User: A tyrosine on one strand of the target, an Asp23/Gls24 family envelope stress response protein from Streptomyces, sits between two helices of a 70-residue minibinder. How do replacements in the binder affect this interface?

Target: MNTRPGSPDDGASPPAPAVGLPPPAERGATVIPDRVVARIAARAARTAQSRRAALPPDRDGPTAPHASAAVRTGSVRLHLTMDLPYPTDIPQVCERIQRDVAERVAQLTGLRVGEVLLTVRRLVTAADASRGRVR

Starting binder: GEEERAARRKALIELFRKDLERYRKLAKENPGKREIYKSNGRSVFDYARKRLLPDQAAELKAETDAFLAE

The two are predicted to dock like this:
Amino acid sequence: MNTRPGSPDDGASPPAPAVGLPPPAERGATVIPDRVVARIAARAARTAQSRRAALPPDRDGPTAPHASAAVRTGSVRLHLTMDLPYPTDIPQVCERIQRDVAERVAQLTGLRVGEVLLTVRRLVTAADASRGRVR
Amino acid sequence: GEEERAARRKALIELFRKDLERYRKLAKENPGKREIYKSNGRSVFDYARKRLLPDQAAELKAETDAFLAE
């Protein structure tokens, strides 16, 4: 059975210092849980998608991106899953979204973003691009 | 009309091939991400096949499978 426990503690609140302990480093350590970084990444992905690859209005339900994060000492690896409009230049759009998300996550968390993986979940017809135009 | 639909299918095939070739190139340049590029190539094929004639879809399936085998 595989367990991926997320720390339930949002923002460590250190207790009063114990007598005789090394005071500076242990109390100053910042821990950003994977799920917090993932939420930041998902929001950044939503913003990047709306700027780079806006989806047409769709009655089939929400198309919000999903994100997961693997935080390590001072760095993070991100994996995004999202729908994209098509026809478009999918590899190019993905690269632009990955760059936007990496920049935003680094700005907000202070972590170095090592990789941003992006899996295209589903392609949605770009109705305004595919409609016939009468001039 | 049928001529406009045929032109749209042809354009879709051309875009698919451009995207697949880009993913093949990315996979060579970034071997550690190869499975992601293959997965995304499959997603582009899944979209295209539903909007093409059976013979066209079969041709693109062969091209996609060749990439996935690399």

Advisor: Every structure and binding outcome here is computed, not measured. That tyrosine is the target's Tyr86. Nearby are Ile90, Pro91 and Cys94 on a target helix, and a largely extended stretch from Leu117 to Thr125. All residues we discuss above position 70 belong to the target, and the rest to the binder. Each variant is built on and compared with the incumbent, the best design so far.

User: Phe16, in the binder's first helix, only grazes Tyr86. What does p.Phe16Trp do?

Advisor: Predicted affinity falls. Tryptophan also just brushes Tyr86, so the larger ring adds no useful contact, though the contacts don't explain the loss.

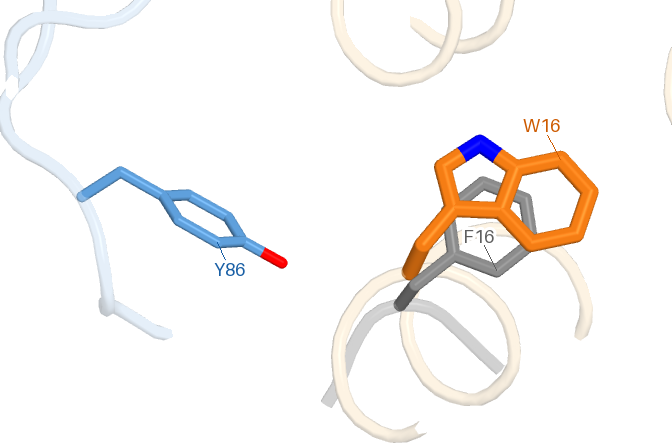
The p.Phe16Trp replacement beside target Tyr86, with the old side chain gray, the new one orange and target residues blue. These views use one predicted model apiece and draw its polar contacts as dashes; only those that persist from model to model count as bonds in the text.

User: What about p.Leu26Val/p.Lys33His/p.Tyr47Leu? Leu26 skims Pro91 and Glu95, and Lys33, in the loop, lies against Glu115 and Leu117. Tyr47, in the second helix, contacts Tyr86, Leu123 and Thr125, hydrogen bonding to Thr125 and the Tyr86 backbone.

Advisor: This is a far poorer predicted binder, with no reliable placement on the target. Leucine lacks tyrosine's ring and hydroxyl, a plausible cause, but the other replacements could contribute.

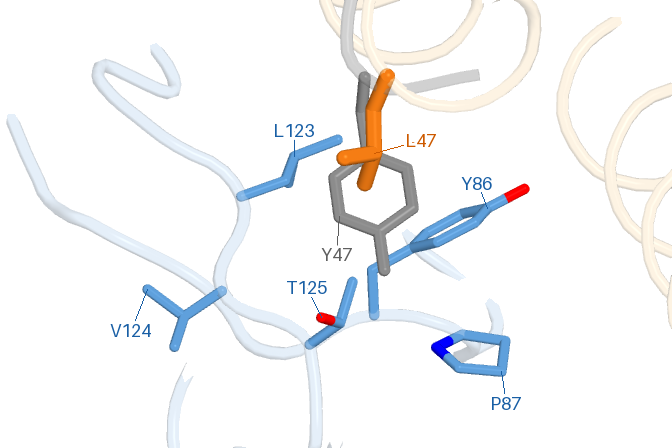
The p.Tyr47Leu replacement near target Tyr86, Leu123 and Thr125.

User: In p.Arg8Thr/p.Tyr23Val/p.Ser43Ile, Arg8 has no lasting contact, Tyr23 rests on Ile90 and Pro91, and Ser43 touches Val120 and hydrogen bonds to its backbone. How does it fare?

Advisor: The combination is computed to be strongly unfavorable, and the complex becomes uncertain. Valine may be too short to reach Ile90 and Pro91. Both valine and isoleucine also branch close to the backbone, which can be awkward in helices.

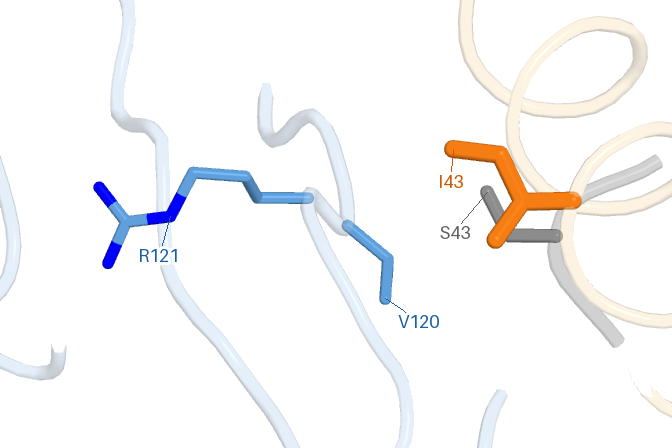
The p.Ser43Ile replacement beside target Val120 and Arg121.

User: And p.Glu4Met/p.Leu12Lys/p.Val44Phe? Glu4 makes no regular contact, Leu12 leans on Tyr86, and Val44 meets Tyr86 and Leu123.

Advisor: It is a poorer predicted binder. Phe44 keeps valine's partners, but neither Met4 nor Lys12 engages the target. Phe16 settles against Tyr86, while Leu15 loses Pro87, Tyr23 loses Pro91, and Ser43 loses its packing against Val120. Less hydrophobic cover at 12 or crowding at 44 could be responsible.

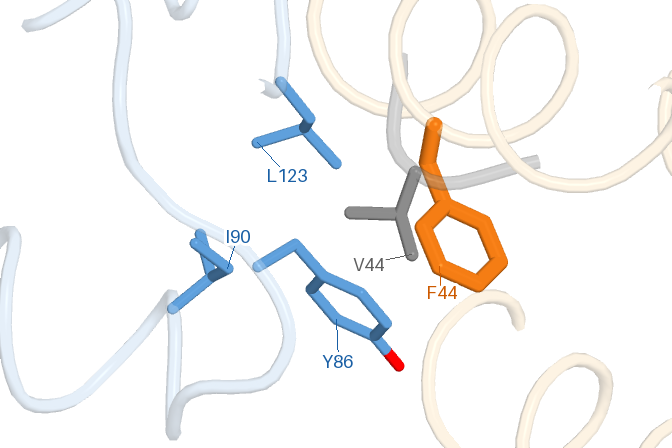
The p.Val44Phe replacement among target Tyr86, Ile90 and Leu123.

User: Asn40 touches Val120 and hydrogen bonds to the backbones of Leu118 and Val120. What happens with p.Tyr23Gly/p.Asn40Asp/p.Ser43Trp, which also changes the ring over Ile90 and Pro91 and the serine beside Val120?

Advisor: Predicted affinity falls steeply, and no dependable arrangement emerges. Glycine removes the ring, aspartate cannot donate a side-chain hydrogen bond, and tryptophan is much bulkier than serine. Any of these might matter.

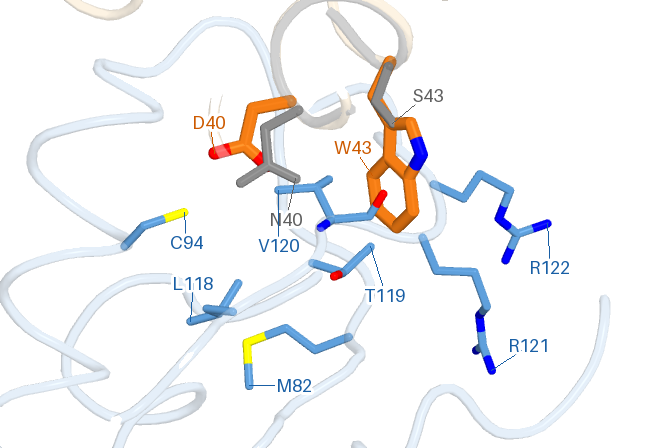
The p.Ser43Trp and p.Asn40Asp replacements near target Leu118 and Val120, with the variant laid onto the earlier design's pose.

User: Consider p.Leu15Ala/p.Tyr23Phe/p.Leu26Met, all in the first helix. Leu15 contacts Tyr86 and Pro87, Tyr23 covers Ile90 and Pro91, and Leu26 lightly touches Pro91 and Glu95.

Advisor: This set is computed to be favorable and becomes the incumbent. Ala15 makes a backbone hydrogen bond to Tyr86, Phe23 retains Ile90 and Pro91, and Met26 rests against Pro91. A plain ring and a flexible methionine may suit this nonpolar patch, although no single replacement can take the credit.

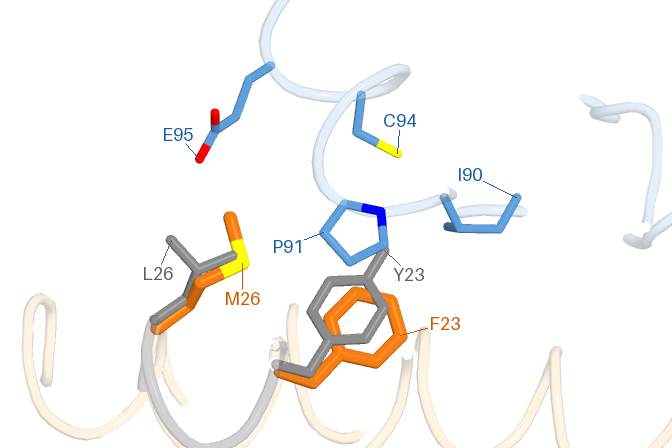
The p.Tyr23Phe and p.Leu26Met replacements near target Ile90, Pro91 and Glu95.

User: With Phe23 now against Ile90 and Pro91, what does p.Phe23Leu do?

Advisor: The variant is a poorer predicted binder. Leu23 has no persistent contact with the target, suggesting that hydrophobic character is insufficient without the ring's reach and flat face.

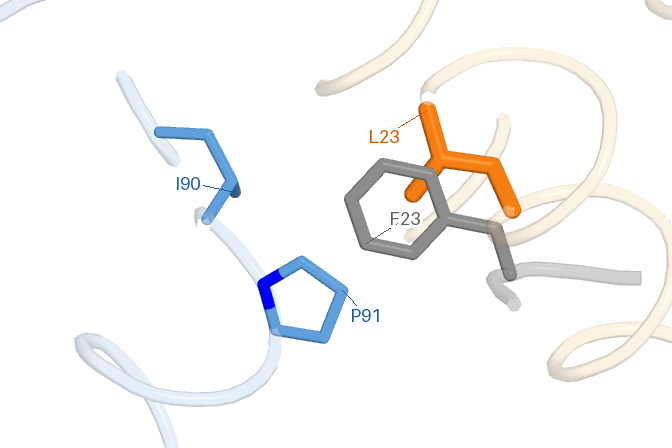
The p.Phe23Leu replacement beside target Ile90 and Pro91.

User: Ile36, in the second helix, lies against Leu117. How about p.Ile36Thr?

Advisor: Predicted affinity rises, and the new incumbent carries Thr36. Threonine only brushes Leu117, Leu118 and Thr119, but Lys33 gains a hydrogen bond to the Val116 backbone. A smaller side chain may let the neighboring loop settle against the target.

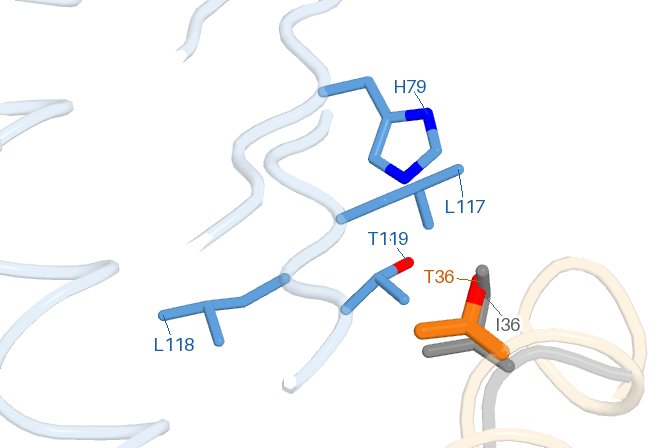
The p.Ile36Thr replacement near target Leu117, Leu118 and Thr119.

User: What if p.Ser43Leu alone replaces the serine that hydrogen bonds to the Val120 backbone?

Advisor: Predicted affinity is essentially unchanged, so the incumbent keeps serine. Leucine gives up the hydrogen bond and contacts Val120, Arg122 and Leu123. The binder repositions, bringing Tyr37 to Pro91 and Tyr47 to Val124 while separating Arg22 from Pro91 and Met26 from Glu95. The gains apparently offset the losses.

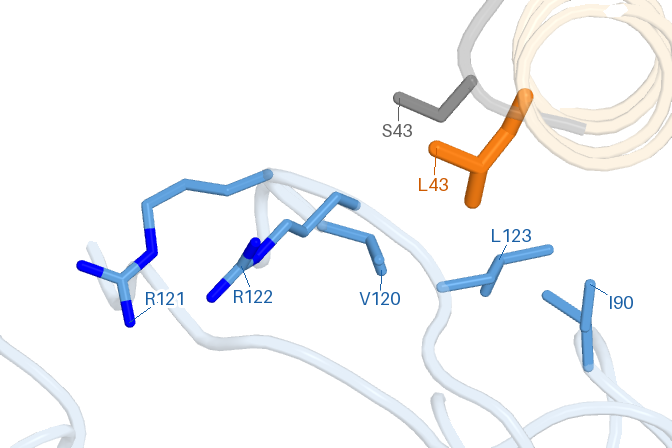
The p.Ser43Leu replacement beside target Val120, Arg122 and Leu123.

User: Phe16 grazes Tyr86, and Thr36 skims Leu117 through Thr119. What comes of p.Phe16Lys/p.Thr36Arg?

Advisor: The pair is computed to be highly unfavorable, leaving the binder's position unresolved. Arginine may crowd the target strand, or lysine may disturb packing within the binder. Light contact with the target does not guarantee that a position is free to change.

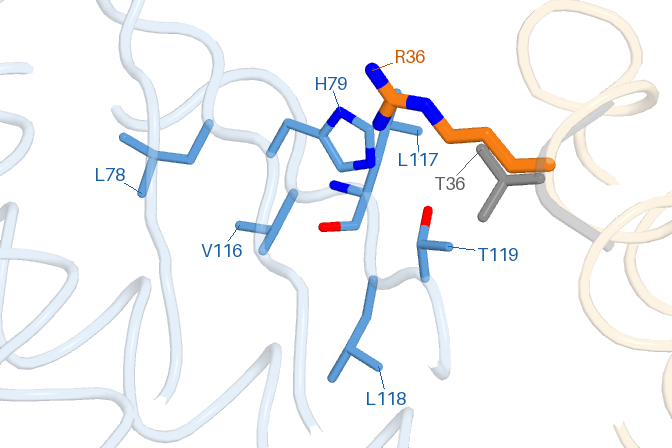
The p.Thr36Arg replacement near target Leu117, Leu118 and Thr119, with the variant laid onto the earlier design's pose.

User: Take p.Phe23Tyr/p.Met26Lys/p.Lys33Phe. Phe23 covers Ile90 and Pro91, Met26 meets Pro91 and Glu95, and Lys33 touches Leu117 while bonding to the Val116 backbone.

Advisor: Predicted affinity drops sharply. Lys26 keeps Pro91 and forms a salt bridge with Glu95, which Phe33 and Tyr37 also contact. However, Tyr23 reaches only Pro91, Lys33's former contacts are gone, and Asn40 loses its bond to Leu118. New contacts around Glu95 seem a poor trade for those with Ile90 and the strand.

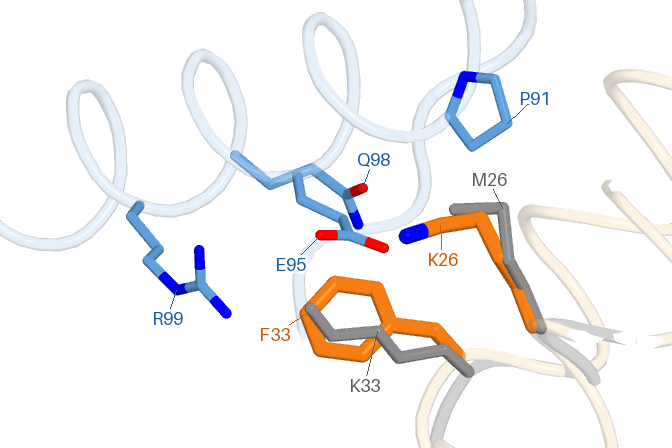
The p.Lys33Phe and p.Met26Lys replacements near target Pro91 and Glu95, with the old binder laid onto the new pose.

User: And p.Gly32Tyr/p.Val44Trp/p.Arg51Ser? Gly32 in the loop just reaches Glu115, Val44 sits against Tyr86 and Leu123, and Arg51 now only grazes Thr125.

Advisor: The result is a much poorer predicted binder. Tyr32 and Ser51 find no stable partners, and Trp44 contacts Ile90 and Leu123, leaving Tyr86. As the binder moves, Asp19 loses its hydrogen bond to Tyr86 and Lys33 loses Val116 and Leu117. Together with the Phe44 variant, this suggests limited room at 44, though neither change is isolated.

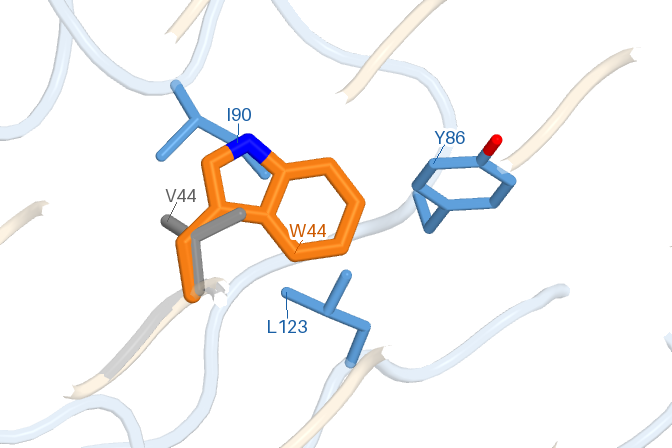
The p.Val44Trp replacement among target Tyr86, Ile90 and Leu123, with the old binder laid onto the new pose.

User: What about p.Leu12Ile/p.Phe23Leu/p.Lys33Glu? The old residues contact Tyr86, the Ile90 and Pro91 patch, and Val116 and Leu117, respectively.

Advisor: These replacements are computed to be very unfavorable, and the predictions offer no trustworthy complex. Leu23 is already unfavorable alone. Glu33 may add to that, since it cannot donate lysine's hydrogen bond and could repel Glu115.

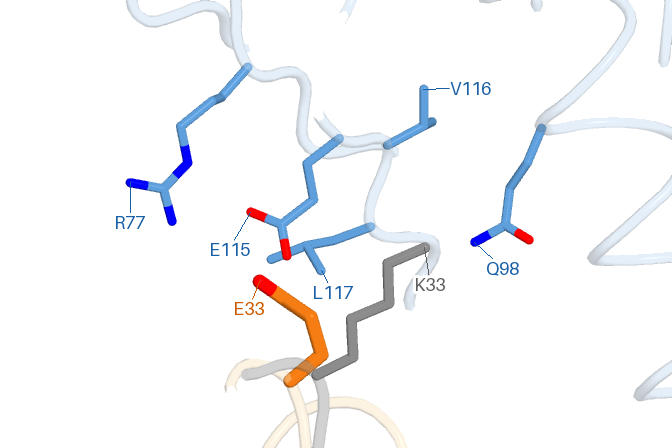
The p.Lys33Glu replacement near target Glu115, Val116 and Leu117, with the variant laid onto the earlier design's pose.

User: How does p.Lys33Trp fare alone, replacing the lysine that touches Leu117 and bonds to the Val116 backbone?

Advisor: Predicted affinity falls a long way. Tryptophan contacts Glu115 and Leu117 and hydrogen bonds to Glu115, while Lys18 gains a salt bridge with Asp89 and Asp19 meets Ile90. The Val116 bond is lost, and lysine's charge and flexibility may suit this loop better, but the contacts hardly explain so large a fall.

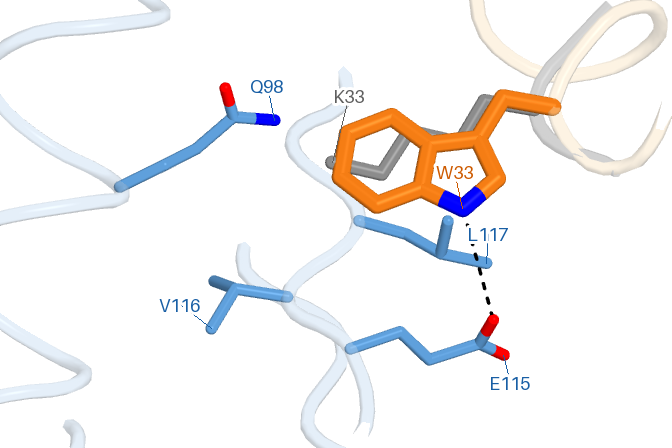
The p.Lys33Trp replacement near target Glu115, Val116 and Leu117.

User: Ala15 now only brushes Tyr86, and Phe23 rests on Ile90 and Pro91. What does p.Ala15Glu/p.Phe23Met do?

Advisor: It makes a far poorer predicted binder. Glu15 touches Pro87 and Met23 keeps both of phenylalanine's partners, but Lys33 loses its Val116 bond. Methionine may be an imperfect substitute for a rigid ring, or glutamate may sit badly beside nonpolar Pro87.

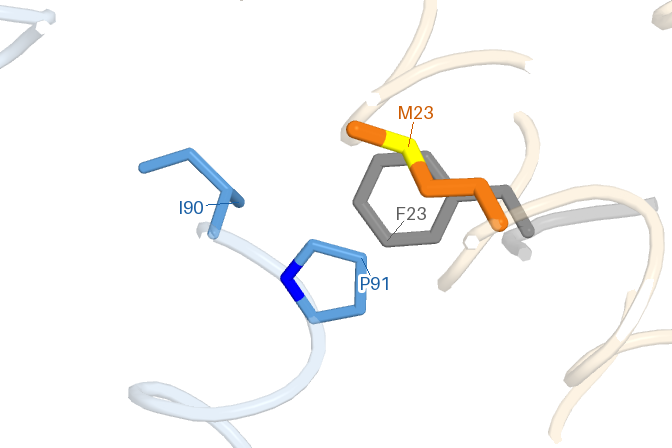
The p.Phe23Met replacement beside target Ile90 and Pro91.

User: Asn40 contacts Thr119 and Val120 and bonds to the Leu118 and Val120 backbones, while Lys50, further along the second helix, has no consistent partner. What about p.Asn40Trp/p.Lys50Arg?

Advisor: The pair is computed to be favorable and becomes the incumbent. Trp40 spans Ile90, Pro91, Cys94 and Val120 while keeping a hydrogen bond to the Leu118 backbone, and Arg50 makes a backbone hydrogen bond with Arg135. The binder shifts, so Ser43 gains Leu123, Met26 loses Glu95, Lys33 loses its Val116 bond, and Asp19 moves away from the like-charged Asp89. Tryptophan plausibly fills a hydrophobic space between the target's helix and strand while still donating a hydrogen bond, but its effect cannot be separated from arginine's.

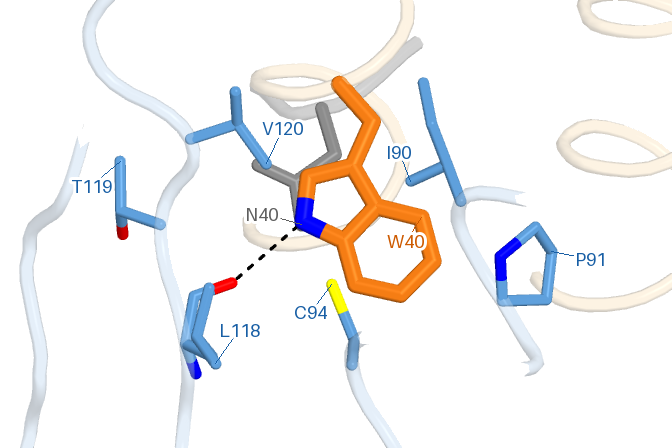
The p.Asn40Trp replacement among target Ile90, Pro91, Cys94, Leu118 and Val120.

User: Which design is best overall?

Advisor: This incumbent is a far better predicted binder than the start, with a confidently modelled interface. It carries p.Leu15Ala/p.Tyr23Phe/p.Leu26Met/p.Ile36Thr/p.Asn40Trp/p.Lys50Arg.

Final binder: GEEERAARRKALIEAFRKDLERFRKMAKENPGKRETYKSWGRSVFDYARRRLLPDQAAELKAETDAFLAE

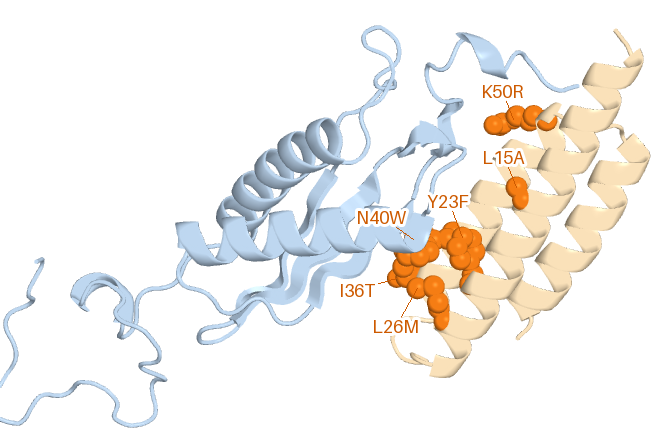
The whole final complex, with the target pale blue, the binder pale orange and side chains that differ from the start as orange spheres.

User: What does this target want from a binder?

Advisor: The predictions favor hydrophobic cover over the target's Ile90 and Pro91, edged with hydrogen bonds. In the binder, that means an aromatic ring at 23, preferably phenylalanine, methionine at 26 against Pro91, and tryptophan at 40 reaching Cys94, Val120 and the Leu118 backbone. Around Tyr86 and Leu123, they favor a compact Val44 and a Tyr47 that also bonds to Thr125. Asp19 bonds to Tyr86, Arg22 pairs with Asp89, and Arg50 reaches Arg135. Ser43 bonds to the Val120 backbone, though leucine does about as well before Trp40 is introduced. Threonine is preferred to isoleucine at 36.

The clearest things to avoid are leucine at 23 and tryptophan at 16 or 33, where lysine is favored. Bulky rings at 44, arginine at 36 and loss of Tyr47 are also suspect, but that evidence comes only from combined replacements.